Biochemist: The target is gamma-glutamylcyclotransferase from Nitrospinota: MPDKISWFAYDEMMNPEVMKEKGLEYYDLFCVTLSAFSVKFNKIPLDNGGLENLGLANIVPTESNLGMMDGILYEMDVKFLPILDEMHHVPDEYIRKKMRFTKHDFNFVNAYTYVAQKHRTQDGLLPSKETMKKIKACRRNLSMLYFCRMMNTPTVGGK

The starting minibinder is: MSKLKPGDQAAAQDPETGEDVGLARVNADGTVRALADVSVTLKPGQELVLERADENGRIIEVRAVIEVVKKVKKDDVTVFEVTLRIL

In silico complex, binder last:
Amino acid sequence: MPDKISWFAYDEMMNPEVMKEKGLEYYDLFCVTLSAFSVKFNKIPLDNGGLENLGLANIVPTESNLGMMDGILYEMDVKFLPILDEMHHVPDEYIRKKMRFTKHDFNFVNAYTYVAQKHRTQDGLLPSKETMKKIKACRRNLSMLYFCRMMNTPTVGGK
Amino acid sequence: MSKLKPGDQAAAQDPETGEDVGLARVNADGTVRALADVSVTLKPGQELVLERADENGRIIEVRAVIEVVKKVKKDDVTVFEVTLRIL
């Protein structure tokens, strides 16, 4: 549909309240699964807000080509695509990619997502407690298994 | 059997490594199936663990055995569709 896009969110943007705070609107949302990728908080932020070792979310291929992760697919007006690109600082910080996701009914759906530029990643970074709080609020929209896996993520010591 | 109900989803895992090899679902008719990438080696008779969490976050693990592996094409993508029997 040329007037609609699908966008796969895997960070705090999975939380509809965060979407609202950023002025992003959507027609629908649902949980989807991405195979052979995992979430890693290895994206170097443009501004760490005084939090040393802060990392933003990224998705990376798994070494084994196994593994699964969940996220939220938003169906949105196409007008938001340039806005999403700007929010991700495409192309300097992230690259927009179109990927295939598995719906809970075993049908596939294609959606845009954002992958960090390799040179903008660093090992040893961790998400903030605030980020994990926002993800925790998504419990009802994610599979319980994936939610439980995410809740074990260590965070930076907070200021 | 009673640990999985129609509509439930689970991660299908290699019992040796604990790695997710596919996404499993209980169909309305009670049959259990999984989708897996064709690069994964799956054979009839092979055991998998189906892992899910209940509404309270408790981990439920169910053993299953592969009965059938079918290579199917969905939306121009070839995947394995696996039929599982719960042990």

Structural biologist: Every structure and binding effect we discuss is computed, not measured.

Biochemist: What does p.Val79Leu do in the binder's sixth strand?

Structural biologist: It gives a poorer predicted binder. Val79 rests against target Phe108, and with leucine the complex cannot be modelled reliably. The longer side chain may fit badly there.

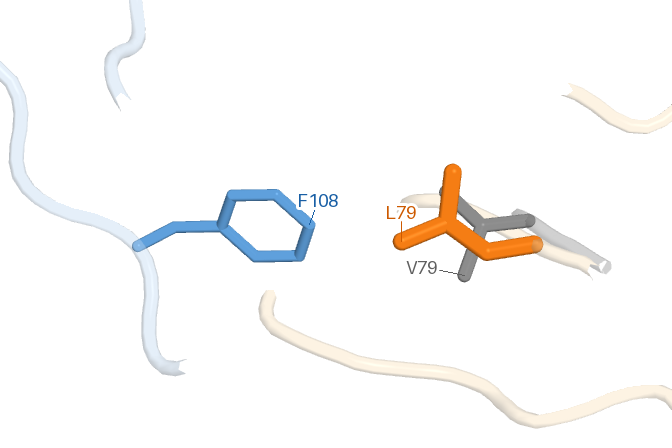
The p.Val79Leu swap beside target Phe108, with the old side chain gray, the new one orange and target residues blue. Here and below, any dashes link polar atoms that lie close in one sampled model; the description keeps to bonds found in a majority of the models.

Biochemist: And p.Glu19Leu, in a loop?

Structural biologist: The predicted effect is strongly negative. Glu19 hydrogen-bonds to target Ser64 and touches target Leu66. Leucine's side chain cannot make that bond, perhaps explaining why the mutant finds no dependable placement.

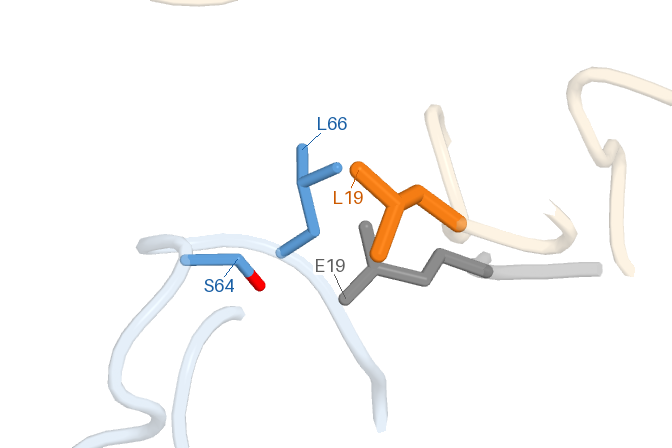
The p.Glu19Leu swap, overlaid on the earlier design's pose, near target Ser64 and Leu66.

Biochemist: How about p.Ala53Phe in strand four?

Structural biologist: It is a far poorer predicted binder. Ala53 sits against target Met144, where an aromatic ring is probably too bulky, though the mutant's position is uncertain.

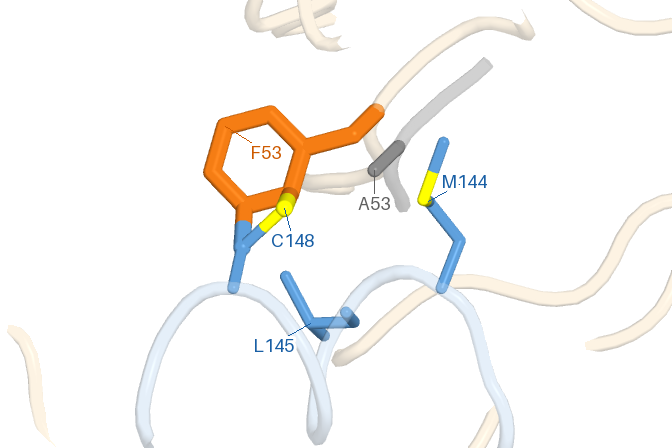
The p.Ala53Phe swap with target Met144, Leu145 and Cys148.

Biochemist: What if p.Leu35Lys and p.Val77Asp come together?

Structural biologist: Their predicted effect is strongly negative. Leu35, in strand three, contacts target Phe106, while Val77, in strand six, meets target Arg100 and Phe108. No convincing complex emerges. Charges probably suit this aromatic patch badly, but neither swap can be blamed individually.

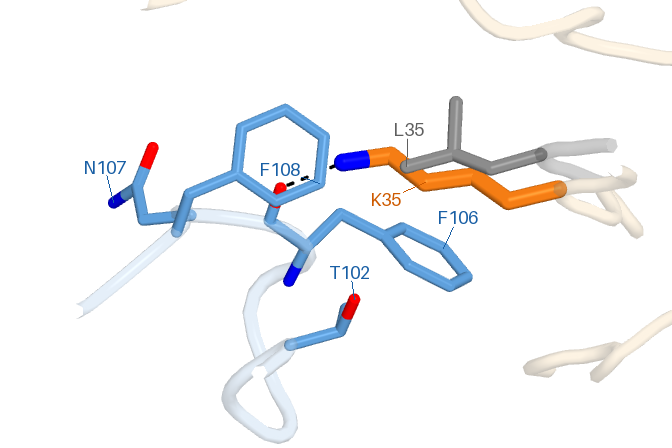
The p.Leu35Lys swap among target Thr102, Phe106, Asn107 and Phe108.

Biochemist: What about p.Gly22Met in strand two?

Structural biologist: That mutant is a poorer predicted binder. Gly22 only grazes target Met68. There may be little room for a side chain, but the mutant's placement is too doubtful to tell.

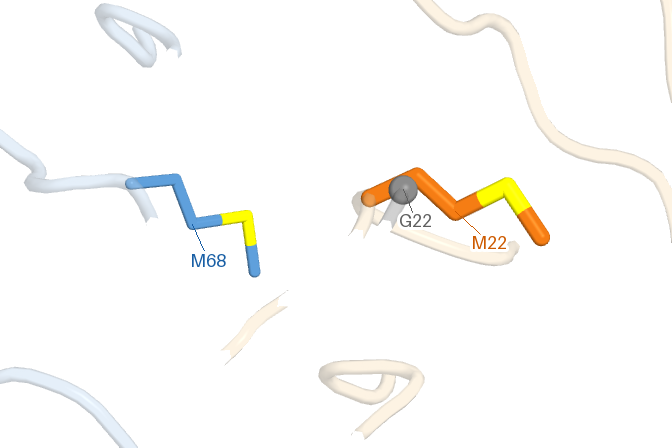
The p.Gly22Met swap beside target Met68.

Biochemist: And p.Gln9Ile in strand one?

Structural biologist: The predicted effect is strongly positive, making this the running best. Gln9 both touches and hydrogen-bonds to target His104. Isoleucine keeps the contact without the bond. Its hydrophobic surface and preference for strands may more than compensate.

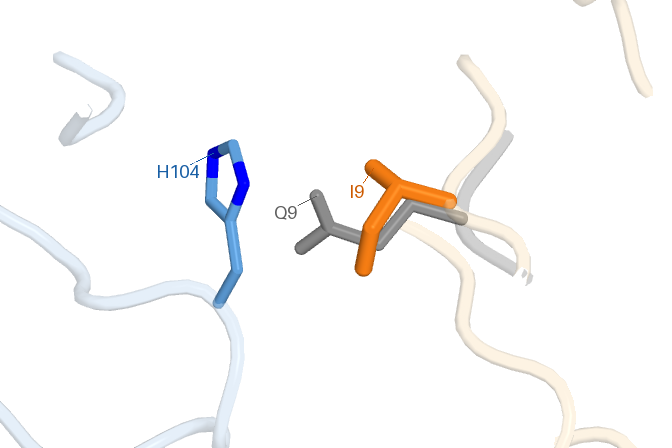
The p.Gln9Ile swap beside target His104.

Biochemist: With Ile9 carried forward, what does the loop swap p.Asp20Pro do?

Structural biologist: It makes a far poorer predicted binder. Proline retains the backbone hydrogen bond to target Gly67 and contact with target Met68, but loses Asp20's salt bridge to target Arg149. That loss is probably part of the cost.

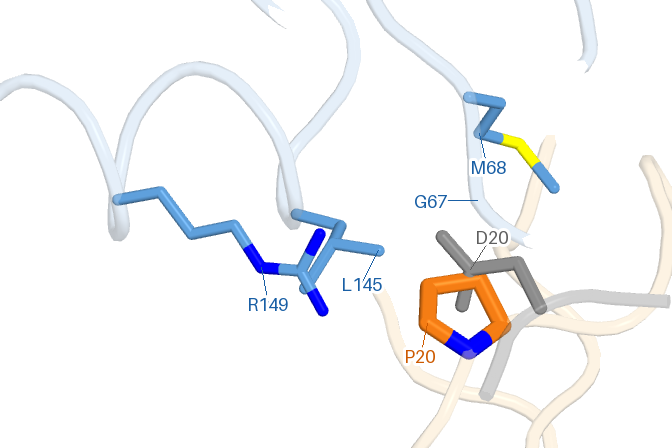
The p.Asp20Pro swap with target Gly67, Met68, Leu145 and Arg149.

Biochemist: How does p.Ala34Met fare in strand three?

Structural biologist: The predicted effect is about neutral, so the running best stays. Both residues merely brush target Phe106. Binder Lys74 loses its hydrogen bond to that residue's backbone, with no evident net penalty.

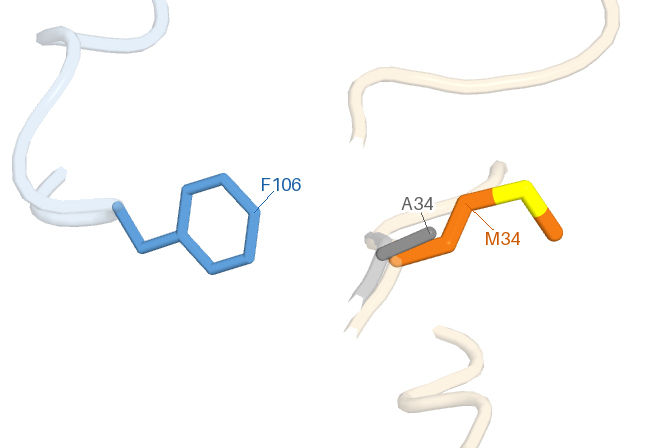
The p.Ala34Met swap near target Phe106.

Biochemist: And next door, p.Leu35Tyr?

Structural biologist: This is a much poorer predicted binder. In the running best, Leu35 nestles against target Phe106 and Phe108, whereas the mutant has no trustworthy placement. Tyrosine may be too large or too polar here.

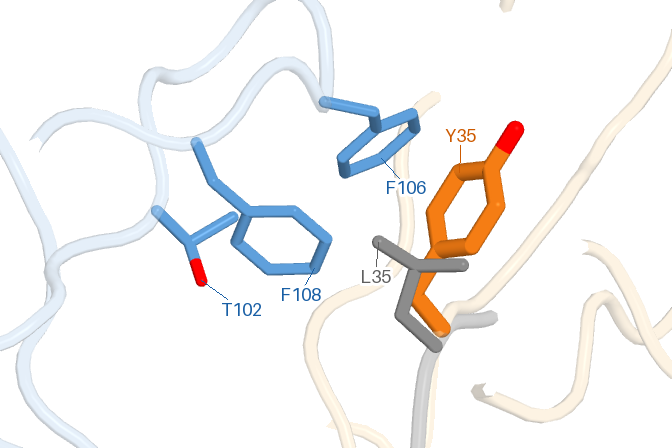
The p.Leu35Tyr swap with target Thr102, Phe106 and Phe108.

Biochemist: What comes of p.Ala24Ile in strand two?

Structural biologist: A large negative predicted effect. Ala24 skims target Phe106, and isoleucine makes no consistent target contact. Binder Ile59 gains contact with target Cys148, while binder Lys74 loses its bond to the target backbone. These changes don't readily explain the drop.

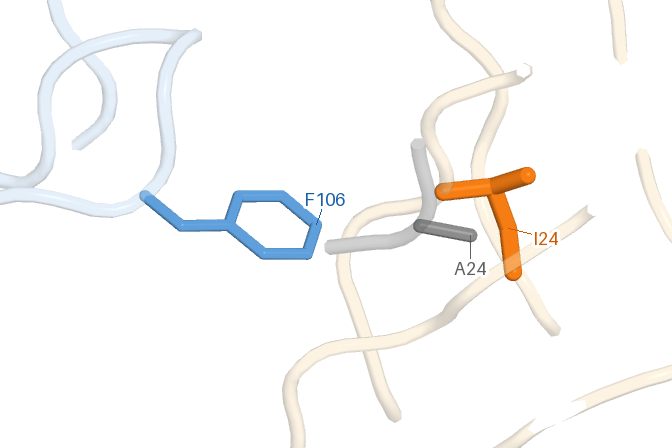
The p.Ala24Ile swap near target Phe106.

Biochemist: What about p.Arg25Lys with p.Gly57Glu, in strands two and five?

Structural biologist: The pair gives a better predicted binder and becomes the running best. Lys25 stays against target Phe106 but lacks arginine's hydrogen bond to the backbone of target His104. Gly57 hardly reaches target Met144 and Cys148, whereas Glu57 lies against target Arg139, Phe147 and Cys148, forming a salt bridge with the arginine. That is a plausible source of the gain, though this mutant doesn't separate the swaps.

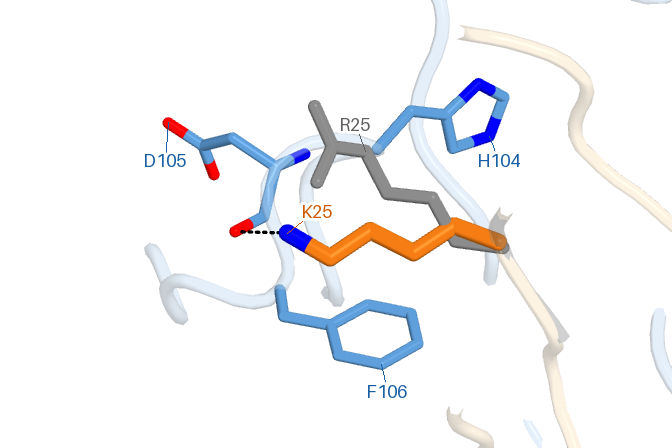
The p.Arg25Lys swap with target His104, Asp105 and Phe106.

Biochemist: From there, p.Ala53Thr with p.Glu57Thr?

Structural biologist: The predicted effect is strongly negative. Thr53 touches target Cys148 as well as Met144. Thr57 trades all of glutamate's contacts, including the salt bridge, for contact with target Met151. Crowding, lost charge pairing or both could be responsible.

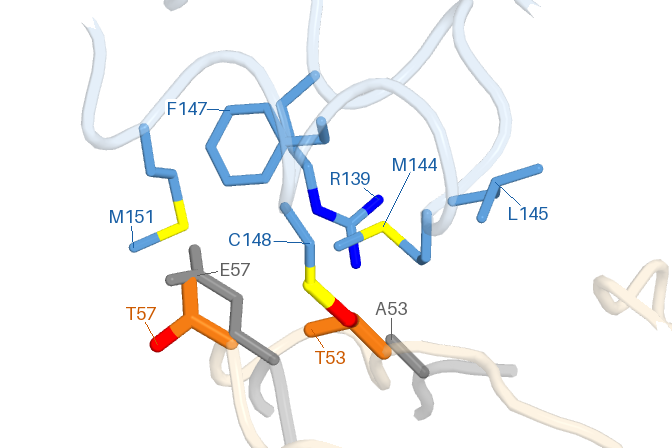
The p.Ala53Thr and p.Glu57Thr swaps with target Arg139, Met144, Phe147, Cys148 and Met151.

Biochemist: And p.Asp20Glu with p.Glu57Asp?

Structural biologist: Together they make a far poorer predicted binder. Both keep their salt bridges, but Glu20 loses a hydrogen bond to the backbone of target Met68, and Asp57 loses glutamate's packing. Binder Glu51 also stops pairing with target Arg149, although binder Val40 gains contact with target Leu66. Length seems to matter even when charge is preserved.

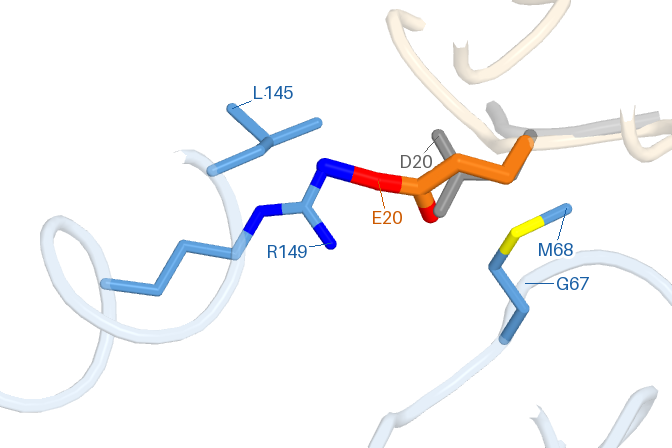
The p.Asp20Glu swap with target Gly67, Met68, Leu145 and Arg149.

Biochemist: What does p.Ala11Gly do in strand one?

Structural biologist: Its predicted effect is strongly negative. Ala11 lightly touches target Met68, Leu145 and Arg149. Glycine no longer reaches the arginine, and binder Ala53 picks up target Cys148. Such small changes explain little, but glycine may loosen the strand or leave a gap.

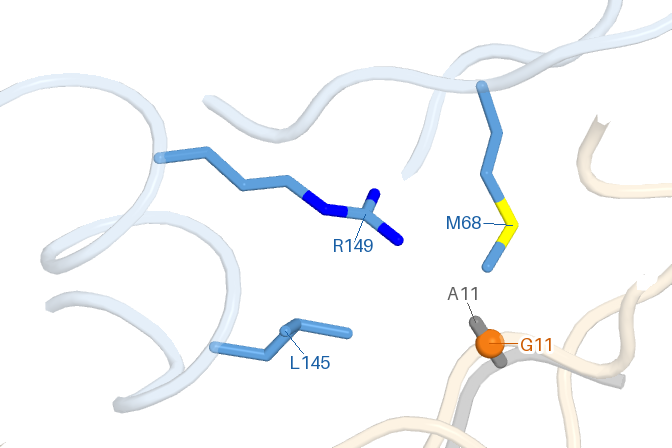
The p.Ala11Gly swap with target Met68, Leu145 and Arg149.

Biochemist: How about p.Ala53Met?

Structural biologist: It is a much poorer predicted binder. Methionine keeps target Met144 and adds Cys148, while binder Val40 and Val77 gain contacts with target Leu66 and Phe108, respectively. However, binder Glu57 loses target Cys148, and binder Glu55 loses its backbone hydrogen bond to target Arg139. As with phenylalanine and perhaps threonine, extra bulk appears to disturb the fit.

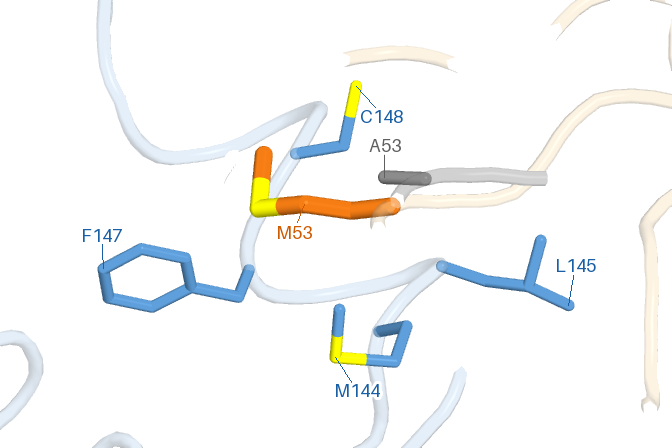
The p.Ala53Met swap with target Met144, Leu145, Phe147 and Cys148.

Biochemist: And p.Glu57Asp by itself?

Structural biologist: The predicted effect is negative. Aspartate keeps the salt bridge to target Arg139 and contact with Cys148, but no longer lies against target Phe147 or the arginine, presumably because it is shorter. The larger drop alongside p.Asp20Glu suggests that swap has its own cost.

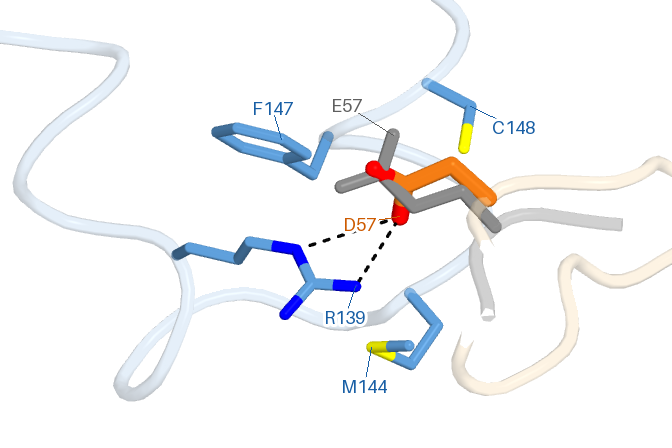
The p.Glu57Asp swap with target Arg139, Met144, Phe147 and Cys148.

Biochemist: What about p.Arg52Thr in strand four?

Structural biologist: This mutant is a better predicted binder and becomes the running best. Either residue only grazes target Leu145. Elsewhere, binder Ile9 reaches target Ser143, binder Leu23 reaches target Thr33, and binder Lys25 bonds to the backbone of target His104. Binder Glu55 loses its backbone bond to target Arg139. The benefit looks indirect, perhaps because threonine favors the strand and adjusts how the sheet sits.

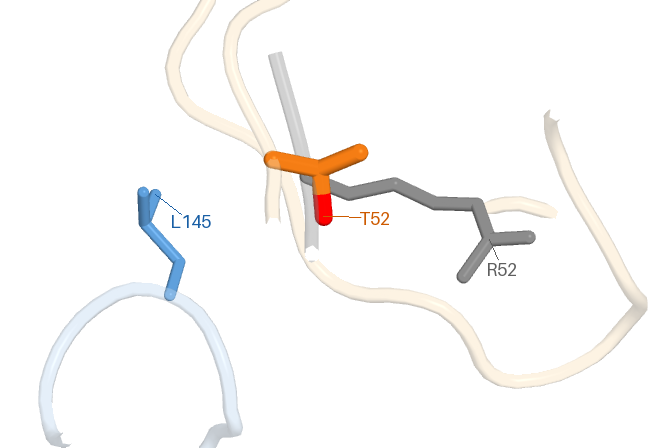
The p.Arg52Thr swap near target Leu145.

Biochemist: On that background, what does p.Asp20Lys do?

Structural biologist: The predicted effect is strongly negative. Lysine puts a positive charge beside target Arg149, probably replacing the salt bridge with repulsion. It still touches target Gly67 but loses the backbone bond there and contact with target Met68. Binder Glu19 also loses its bond to target Ser64.

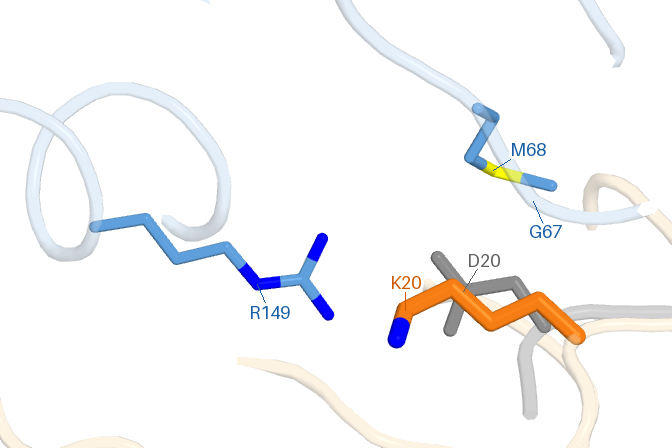
The p.Asp20Lys swap with target Gly67, Met68 and Arg149.

Biochemist: Which design is best overall?

Structural biologist: The one carrying p.Gln9Ile, p.Arg25Lys, p.Arg52Thr and p.Gly57Glu, a far better predicted binder than the start: MSKLKPGDIAAAQDPETGEDVGLAKVNADGTVRALADVSVTLKPGQELVLETADENERIIEVRAVIEVVKKVKKDDVTVFEVTLRIL

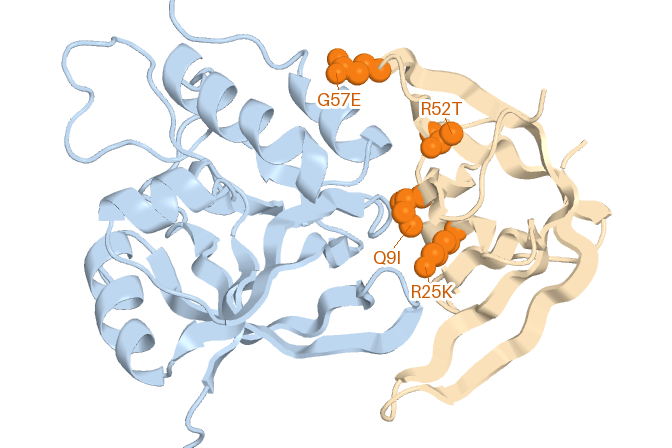
The whole final complex, with the target pale blue, the binder pale orange and side chains that differ from the start as orange spheres.

Biochemist: So what does this target want from a binder?

Structural biologist: The predictions favor medium-sized hydrophobic side chains around its aromatic residues. Binder Ile9 meets target His104, binder Leu23 covers target Met68 and Phe106, and binder Leu35 and Val77 both meet target Phe108. Binder Lys25 and Lys74 add hydrogen bonds to the nearby target backbone.

They also favor acids of particular lengths: binder Asp20 and Glu51 at target Arg149, and binder Glu57 at target Arg139. The target's loop around Gly67 is held by the backbone of binder Asp20 and a hydrogen bond from binder Glu19.

Elsewhere on the binder, alanine is preferred at 11, 24 and 53, glycine at 22, threonine at 52 and valine at 79. The predictions argue against adding bulk at 53, putting tyrosine at 35, introducing charges at 35 and 77 together, replacing Glu19 with leucine, shortening Glu57, or removing or reversing the charge of Asp20.